# A minibinder for a Burkholderiales GMP synthase family protein

The target was a GMP synthase family protein from Burkholderiales.

Target sequence: MVSHREPWSETTAAWLAQLVAHDTPVLGICYGHQLLAHALGGEAGNHPAGVEVGTVTVTLEEAAATDPLLRGLPAQFPAHVVHWQSALRLPEGAVRLAGNDHEPVHAFRIGKHAWGVQFHPEFDAEAMRGYIDLLADDLASAGVDPAALRERVGPTDTAAGLLGRFARIVEAHHGS

Starting binder: MDLEDIEVVILDDDFKSEEERKIRKKSAKKIVDVMREVPGDKPGVILFGSDSPKSKPLDIYIR

Backbone model:
């Protein structure tokens, strides 16, 4: 957990701050999203409404329309999630780019080319079902029915496409 | 230039289960494959892994 400030996590946070200061493209996914927010002066910690797990809807904020990573995407799209913690407060200068009713910060940008996303573009449906199965006892303890979540897992092609978009930003960027 | 010579993937090998290890390795492969679809040597970093009470959740891709 980012909020525990383990030595390896704090070392990585310092490195991320240097990457952002030098305008190196960064994509922080789930834990990496929370760590990026923490690294730049924000706050990561337990989400007050508890866990978000499964395939959920993510809604773009108005600012996403001009964002290099998110522009041109549908206003809403499905995404795979598995998180107990959140970016509770974004760093100064960050731009909030997406959220939903559970999680107000599903995406943000800090600087020109550093993004965090709370959802998992690297998961396919099999990976999402695998995490639901792996975490079934933890989910049941949180009052969440793992079988119902598993049934609702679906495709997330728009979210998965962010990886390729980021790859193209890396190769187009001249700041290194 | 072979992209394997300029890419680094750091996986946390302290997994609590073989199922999680398998999922995270597949995720790493997906990231590597996608990055290789846009070949080049410009630096970029992806931090991935899950926010889970049962594991250290950080894997890193570096180009």
């Amino acid at each position: 957990m980012v909020s525990h400030r383990e030595p390896w996590s704090e070392t990585t946070a310092a490195w991320l701050a240097q990457l952002v200061a030098h305008d190196t493209p960064v994509l922080g996914i789930c834990y990496g999203h929370q760590l990026l927010a923490h690294a730049l002066g924000g706050e990561a910690g337990n989400h007050p409404a508890g866990v978000e797990v499964g395939t959920v809807t993510v809604t773009l904020e108005e600012a996403a329309a001009t964002d290099p990573l998110l522009r041109g995407l549908p206003a809403q799209f499905p995404a795979h999630v598995v998180h107990w913690q959140s970016a509770l407060r974004l760093p100064e200068g960050a731009v909030r780019l997406a959220g939903n009713d559970h999680e107000p910060v599903h995406a943000f940008r800090i600087g020109k080319h550093a993004w965090g996303v709370q959802f998992h573009p690297e998961f396919d449906a099999e990976a999402m079902r695998g995490y639901i199965d792996l975490l079934a006892d933890d989910l049941a303890s949180a009052g969440v029915d793992p079988a119902a979540l598993r049934e609702r897992v679906g495709p997330t092609d728009t979210a998965a496409g962010l990886l390729g978009r980021f790859a193209r930003i890396v190769e187009a960027h001249h700041g290194s | 230039m072979d992209l394997e010579d300029i890419e680094v993937v750091i996986l946390d090998d302290d997994f609590k289960s073989e199922e999680e290890r398998k999922i995270r390795k597949k995720s790493a492969k997906k990231i590597v494959d996608v990055m290789r679809e846009v070949p080049g040597d410009k630096p970029g970093v992806i931090l991935f892994g899950s926010d889970s009470p049962k594991s250290k959740p950080l894997d890193i891709y570096i180009r």

All structures and binding effects described here were predicted by computer, and none was measured.

## The helix and its following loop

The first mutant combined Lys26→Leu in the binder's helix with Asp41→Tyr in the following loop, and was a far poorer predicted binder. Lys26 had formed a salt bridge with target Glu126, which leucine cannot do, while Asp41 had only grazed target Glu171. The mutant could not be placed reliably on the target, so the cause was unclear. The starting design remained the template, the best design so far.

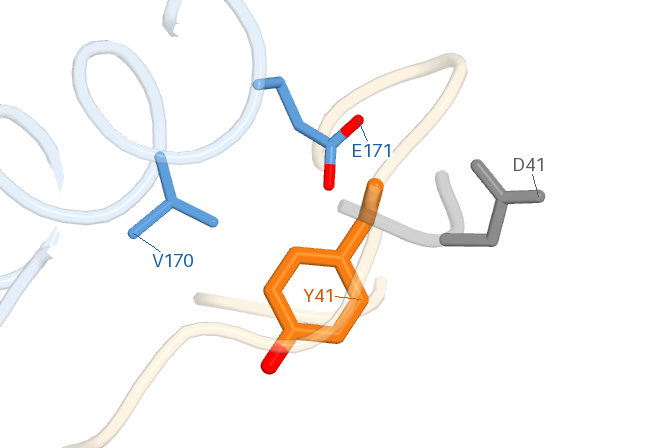
Asp41→Tyr near target Val170 and Glu171, with the mutant overlaid on the earlier pose, the old side chain gray, the new one orange and target residues blue. These views use one predicted model apiece and draw its polar contacts as dashes; the discussion ignores those that don't recur across predictions.

With Glu19→Leu and Lys42→Arg, the modelled interface improved. Glu19 had made no lasting contact, whereas leucine settled against target Gly130 and Leu134, a plausible nonpolar match. Arg42 kept lysine's contacts with target Val170 and Glu171 and added a hydrogen bond to the target backbone at His173. Either could have contributed, and both entered the template.

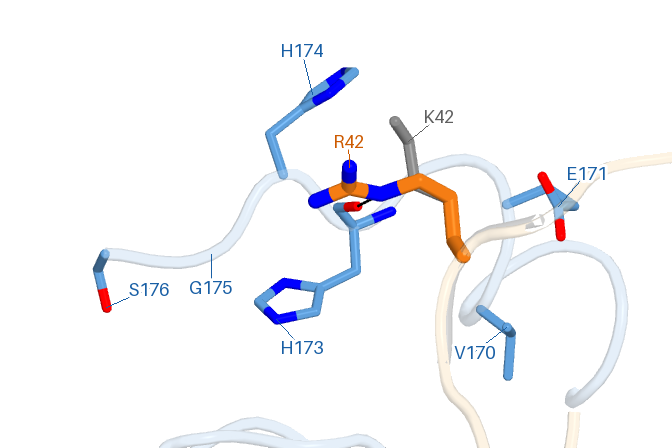
Lys42→Arg beside target Val170, Glu171 and His173.

## The strands and the helix face

Ser27→Ala in the helix, paired with Leu58→Ile in the third strand, underperformed in silico and was dropped. Ala27 still touched target Glu122, and Ile58 still met target Trp8 and Tyr31. Binder Ser52 and Lys54 lost touch with target Leu135, but the contacts offered no clear explanation.

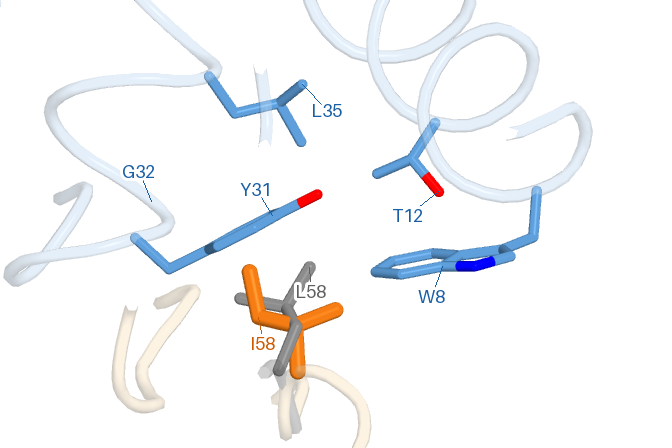
Leu58→Ile beside target Trp8 and Tyr31.

Predicted binding was much weaker with Ser17→Glu, Leu19→Gln, Leu47→Asp and Arg63→Met, so the template stood. In the second strand, Asp47 kept the backbone hydrogen bonds to target Leu27 and Ile29 but lost leucine's contact with target Leu16. A charge in this nonpolar spot was probably costly. In addition, Gln19 no longer reached target Gly130, Met63 gave up a salt bridge with target Glu171, and Glu17 lost a marginal contact.

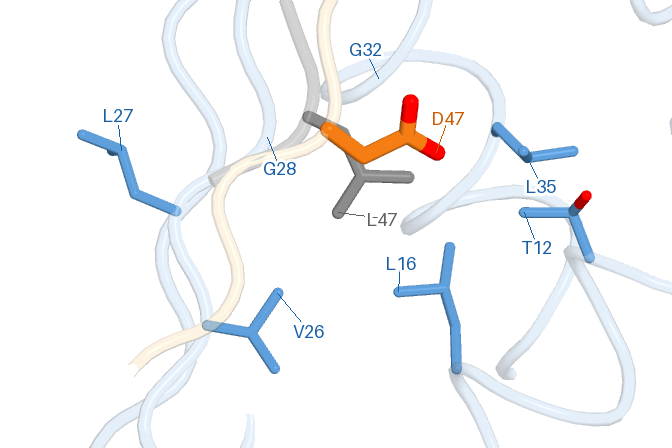
Leu47→Asp among target Leu16, Leu27 and Leu35.

Lys56→Phe with Ile60→Glu also gave a far poorer predicted binder and was discarded. Neither residue at loop position 56 held a steady contact. Ile60, however, had rested on target Trp15, and glutamate did not, while binder Pro57 left target Trp8 and Tyr31. The third strand may have needed a hydrophobic anchor on that tryptophan.

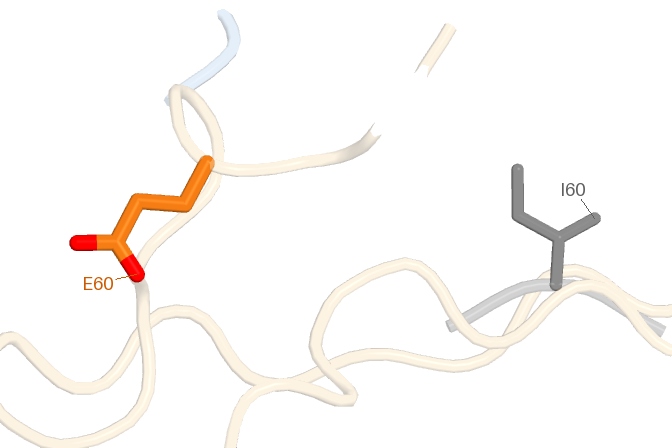
Ile60→Glu, with the old binder overlaid on the new pose and no target residue near enough to draw.

The modelled interface deteriorated sharply with Ile31→Leu, Gly44→Ala, Val45→Gln and Phe48→Ile, and none was kept. In the helix, Leu31 retained target Leu163 but lost Glu122. In the second strand, Ala44 gained contact with target Phe166 and Val170, and Ile48 added Glu122 to Ile29. Gln45 preserved valine's contacts, but set a polar amide against target Trp15 and Leu19. That mismatch was a possible cause, although no mutant tested it alone.

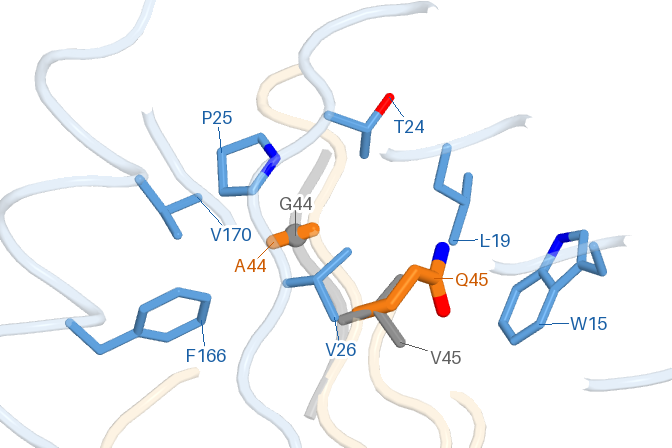
Val45→Gln and Gly44→Ala near target Trp15, Leu19, Phe166 and Val170.

Val38→Ile, just past the helix, together with Leu58→Pro was expected to hurt, leaving the template unchanged. Ile38 kept target Ala167 and Glu171 but lost Arg168. Pro58 still touched target Trp8 and Tyr31, though proline lacks a backbone NH and often suits strands poorly. Since the Ile58 mutant had also fallen behind, leucine's shape may have mattered.

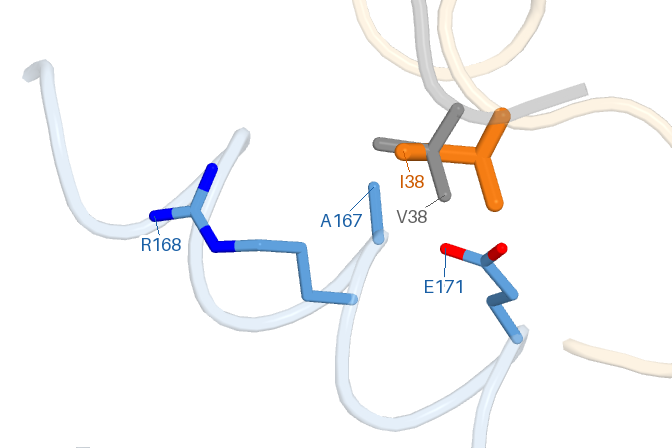
Val38→Ile beside target Ala167, Arg168 and Glu171.

The mutant carrying Ile23→Gln, Ser27→Arg, Arg42→Tyr and Lys54→Arg underperformed badly in silico and was set aside. Arg27 gained a salt bridge with target Glu122 and a hydrogen bond to target Tyr131, and Arg54 kept the bridge to target Asp138. But Gln23 lost target Gly130, and Tyr42 exchanged its hold on target Val170, Glu171 and His173 for contact with His174. These losses may have outweighed the new polar bonds.

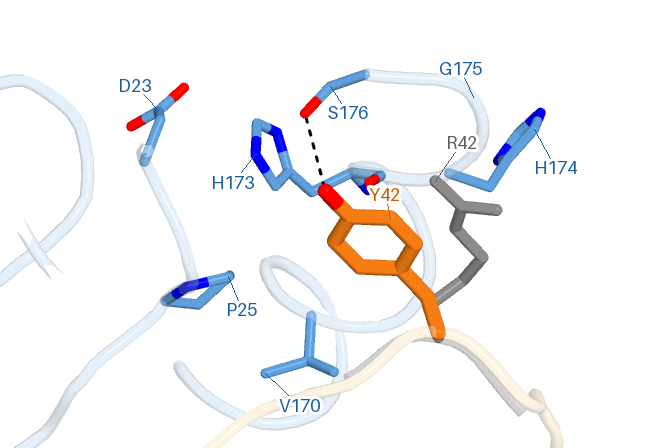
Arg42→Tyr near target Val170, His173 and His174.

Ser27→Ala, Val34→Thr, Val38→Ile and Ser50→Ile together made a better predicted binder, which became the template. Ala27 and Thr34 kept their contacts with target Glu122 and Leu163, respectively, and Ile38 again lost target Arg168. The clearest change was in the second strand, where Ser50 had only skimmed the surface and isoleucine now lay against target Phe123 and Tyr131. Binder Glu20 also regained a hydrogen bond to that tyrosine.

Filling an aromatic site with a hydrophobic side chain was an attractive explanation, especially as Ala27 and Ile38 had each appeared in poorer predicted binders. Still, Ile50 was never tested alone.

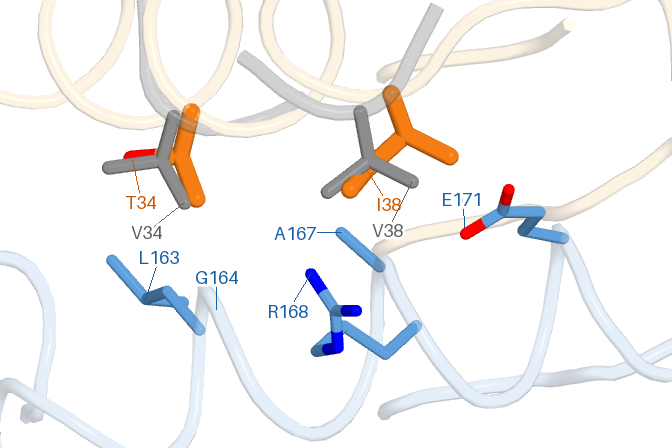
Val38→Ile and Val34→Thr along target Leu163, Ala167 and Glu171.

## The central strand and its surroundings

Leu19→Tyr, Leu47→Gln, Asp51→Glu and Pro53→Ser were together expected to hurt greatly, and were not adopted. Tyr19 kept leucine's partners, and Glu51 kept aspartate's hydrogen bonds to target Gln34, Trp84 and Gln85. Gln47, however, lost target Leu16 while touching Gly32, and Ser53 lost proline's contacts with target Trp84 and Asp138. Binder Lys54's salt bridge also disappeared. As with Asp47, polarity in the strand was a likely contributor.

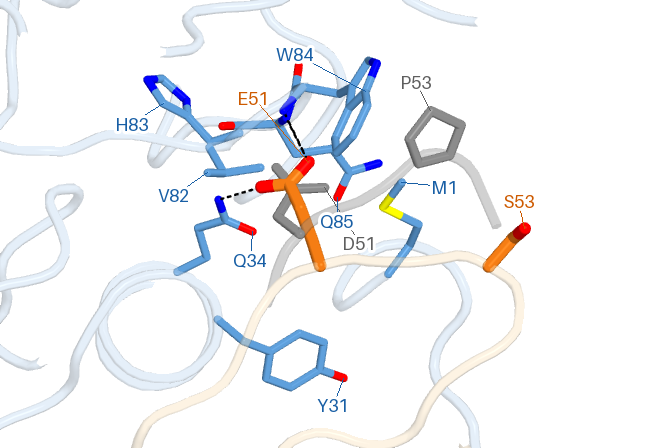
Asp51→Glu and Pro53→Ser near target Gln34, His83, Trp84 and Gln85.

Predicted binding was weaker with Met35→Phe and Leu47→Val, and the template was retained. In the helix, Phe35 added target Phe166 to methionine's contacts. Val47 still reached target Leu16 and also touched Gly32, but nearby Gly49 lost its backbone hydrogen bond to target Ile29. This smaller setback, compared with the Asp47 and Gln47 mutants, fitted a preference for a nonpolar residue here, perhaps leucine in particular.

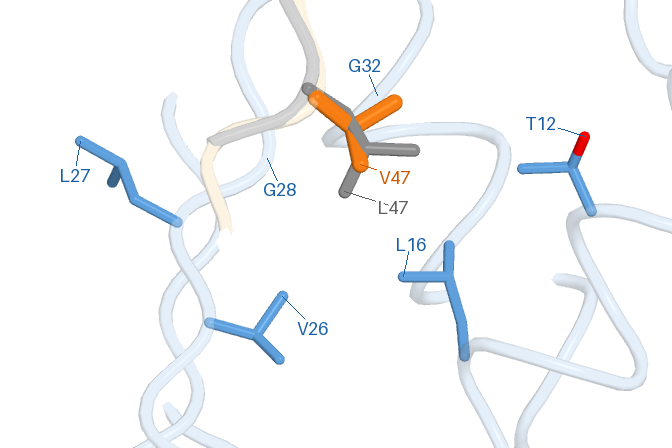
Leu47→Val beside target Leu16, Leu27 and Gly32.

Glu20→Ala, Lys26→Glu, Arg42→Glu and Phe48→Leu underperformed in silico and went no further. Ala20 could not hydrogen-bond to target Tyr131. Glu26 lost lysine's salt bridges with target Asp124 and Glu126, and Glu42 left target Glu171 while touching Val170 and His173. Both charge reversals put acids near acids, so repulsion was plausible. Leu48 kept target Ile29 and added Glu122.

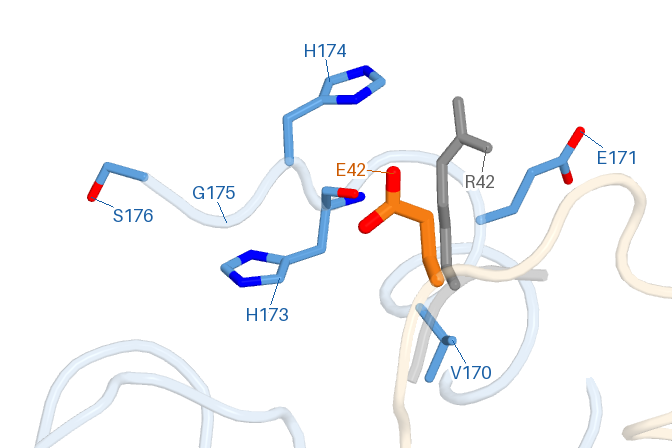
Arg42→Glu near target Val170, Glu171 and His173.

With Lys16→Glu and Ile60→Glu, the modelled interface deteriorated severely, so neither was carried forward. Loop position 16 had no stable target contact before or after, whereas Glu60 again failed to replace isoleucine against target Trp15. The same loss with a different partner mutation strengthened the inference that position 60 needed a hydrophobic side chain.

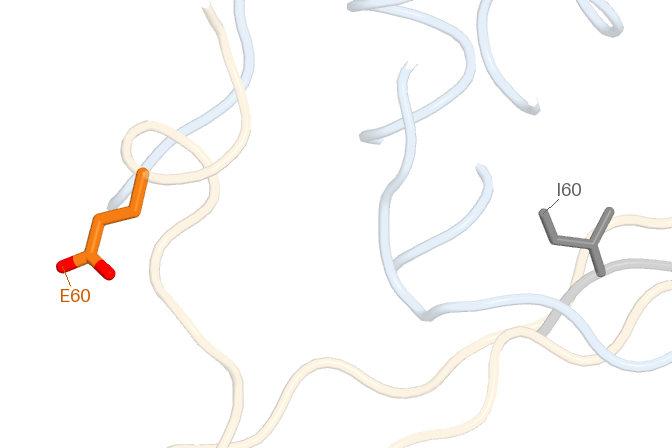
Ile60→Glu, shown with the old binder superimposed on the new pose and no target residue within drawing range.

Ile10→Val, Ile38→Thr, Asp51→Glu and Ile62→Leu produced a poorer predicted binder, which did not replace the template. Position 10 stayed clear of the target, Leu62 still met target Trp15, and Thr38 gained a hydrogen bond to the target backbone at Ala167. Glu51 kept its bonds to the target backbone at Trp84 and Gln85 but this time lost Gln34. Aspartate's shorter reach may have suited this site better, although the other Glu51 mutant had preserved that contact.

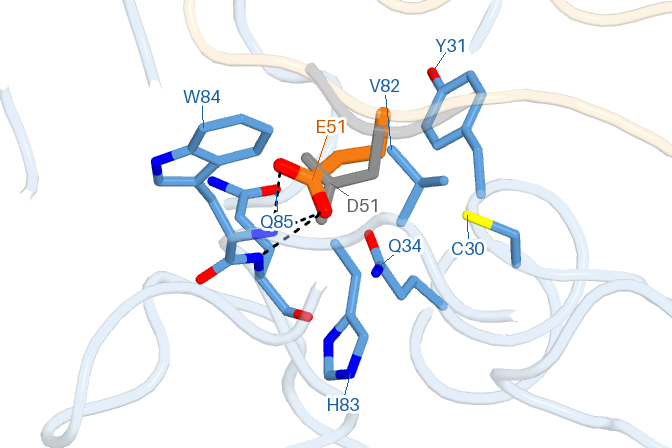
Asp51→Glu among target Gln34, His83, Trp84 and Gln85.

## Between the helix and the strand

Predicted binding was far weaker with Arg24→Leu and Ile46→Val, and the template held. In the helix, Leu24 made fuller contact with target Tyr131 than arginine had. In the second strand, Val46 kept target Phe166 but no longer reached Leu27. Removing even one carbon may have left this hydrophobic site underfilled, though the helix mutation could also have contributed.

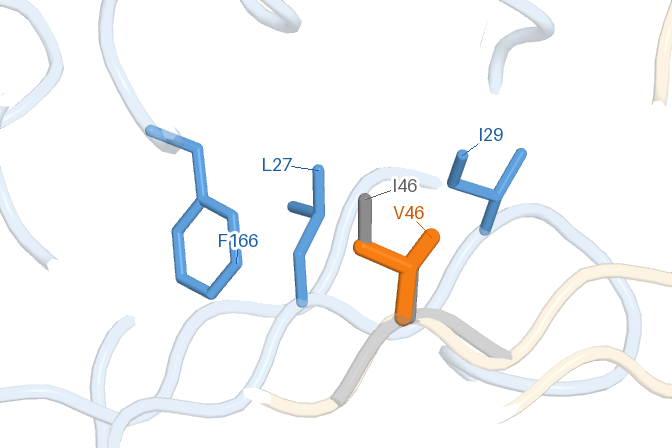
Ile46→Val beside target Leu27, Ile29 and Phe166.

The combination of Lys30→Arg, Pro39→Phe, Pro43→Phe and Pro53→Arg fell far behind in silico and was abandoned. Lys30 had lain against target Glu122 and Leu163, and Pro53 against target Trp84 and Asp138, while the other prolines had only brushed the surface. No dependable bound arrangement emerged, so there were no new contacts to interpret. Replacing the prolines may have loosened the binder's loops.

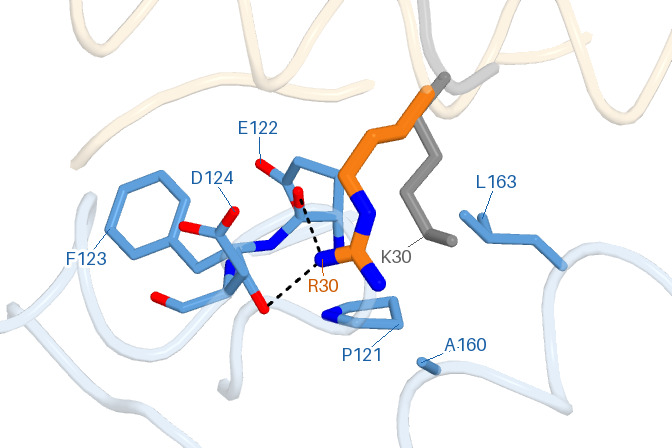
Lys30→Arg near target Glu122, Asp124 and Leu163.

Leu11→Ile, Pro43→Asp, Ile46→Gln and Lys54→Arg gave a much poorer predicted binder, and were not kept. Contacts changed little: position 11 stayed off the target, position 43 remained peripheral, and Arg54 preserved the salt bridge with target Asp138. Gln46 still touched target Leu27 and Phe166, but placed an amide in nonpolar surroundings. Together with the Val46 mutant, this suggested that the site wanted both isoleucine's size and its hydrophobicity.

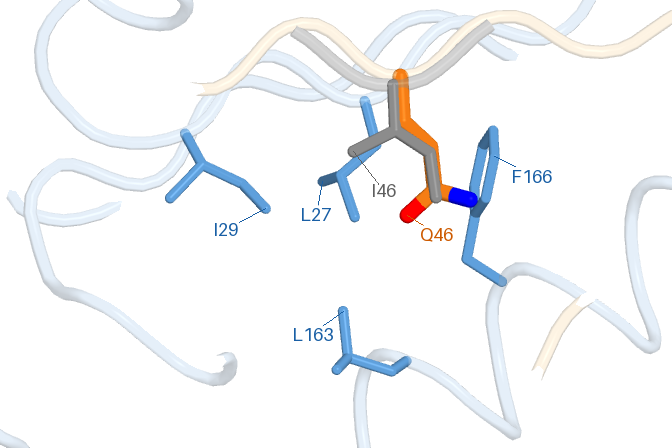
Ile46→Gln among target Leu27, Ile29, Leu163 and Phe166.

## The interface as a whole

The best design was the template carrying Glu19→Leu, Ser27→Ala, Val34→Thr, Val38→Ile, Lys42→Arg and Ser50→Ile. It outperformed the starting binder in silico, and its interface was modelled with confidence.

Final binder: MDLEDIEVVILDDDFKSELERKIRKKAAKKIVDTMREIPGDRPGVILFGIDSPKSKPLDIYIR

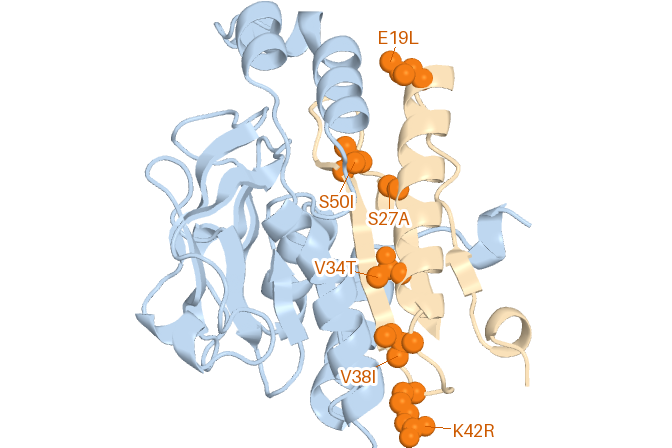
The final complex, with the target pale blue, the binder pale orange and side chains that differ from the start shown as orange spheres.

Because mutations always came in groups, each positional preference was an inference. The predictions favored a central binder strand paired through its backbone with target Pro25, Leu27 and Ile29, and lined with hydrophobic side chains: Val45 against target Trp15 and Leu19, Ile46 against Leu27 and Phe166, Leu47 against Leu16, Phe48 against Ile29, and Ile50 against Phe123 and Tyr131. At its end, they favored a short acid, Asp51, bonded to target Gln34 and the backbone of Trp84 and Gln85.

On one flank, they favored nonpolar Leu58 at target Tyr31, and Ile60 and Ile62 at target Trp15. On the other, they favored binder Leu19 and Ile23 around target Gly130, with Glu20 hydrogen-bonded to target Tyr131. Positive charges suited the acidic patches, with binder Lys26 at target Asp124 and Glu126, Arg42 at Glu171, and Lys54 at Asp138.

The predictions argued against polar or charged side chains at binder positions 45, 46, 47 and 60, smaller ones at 46 and 47, acids at 26 and 42, and wholesale replacement of the loop prolines.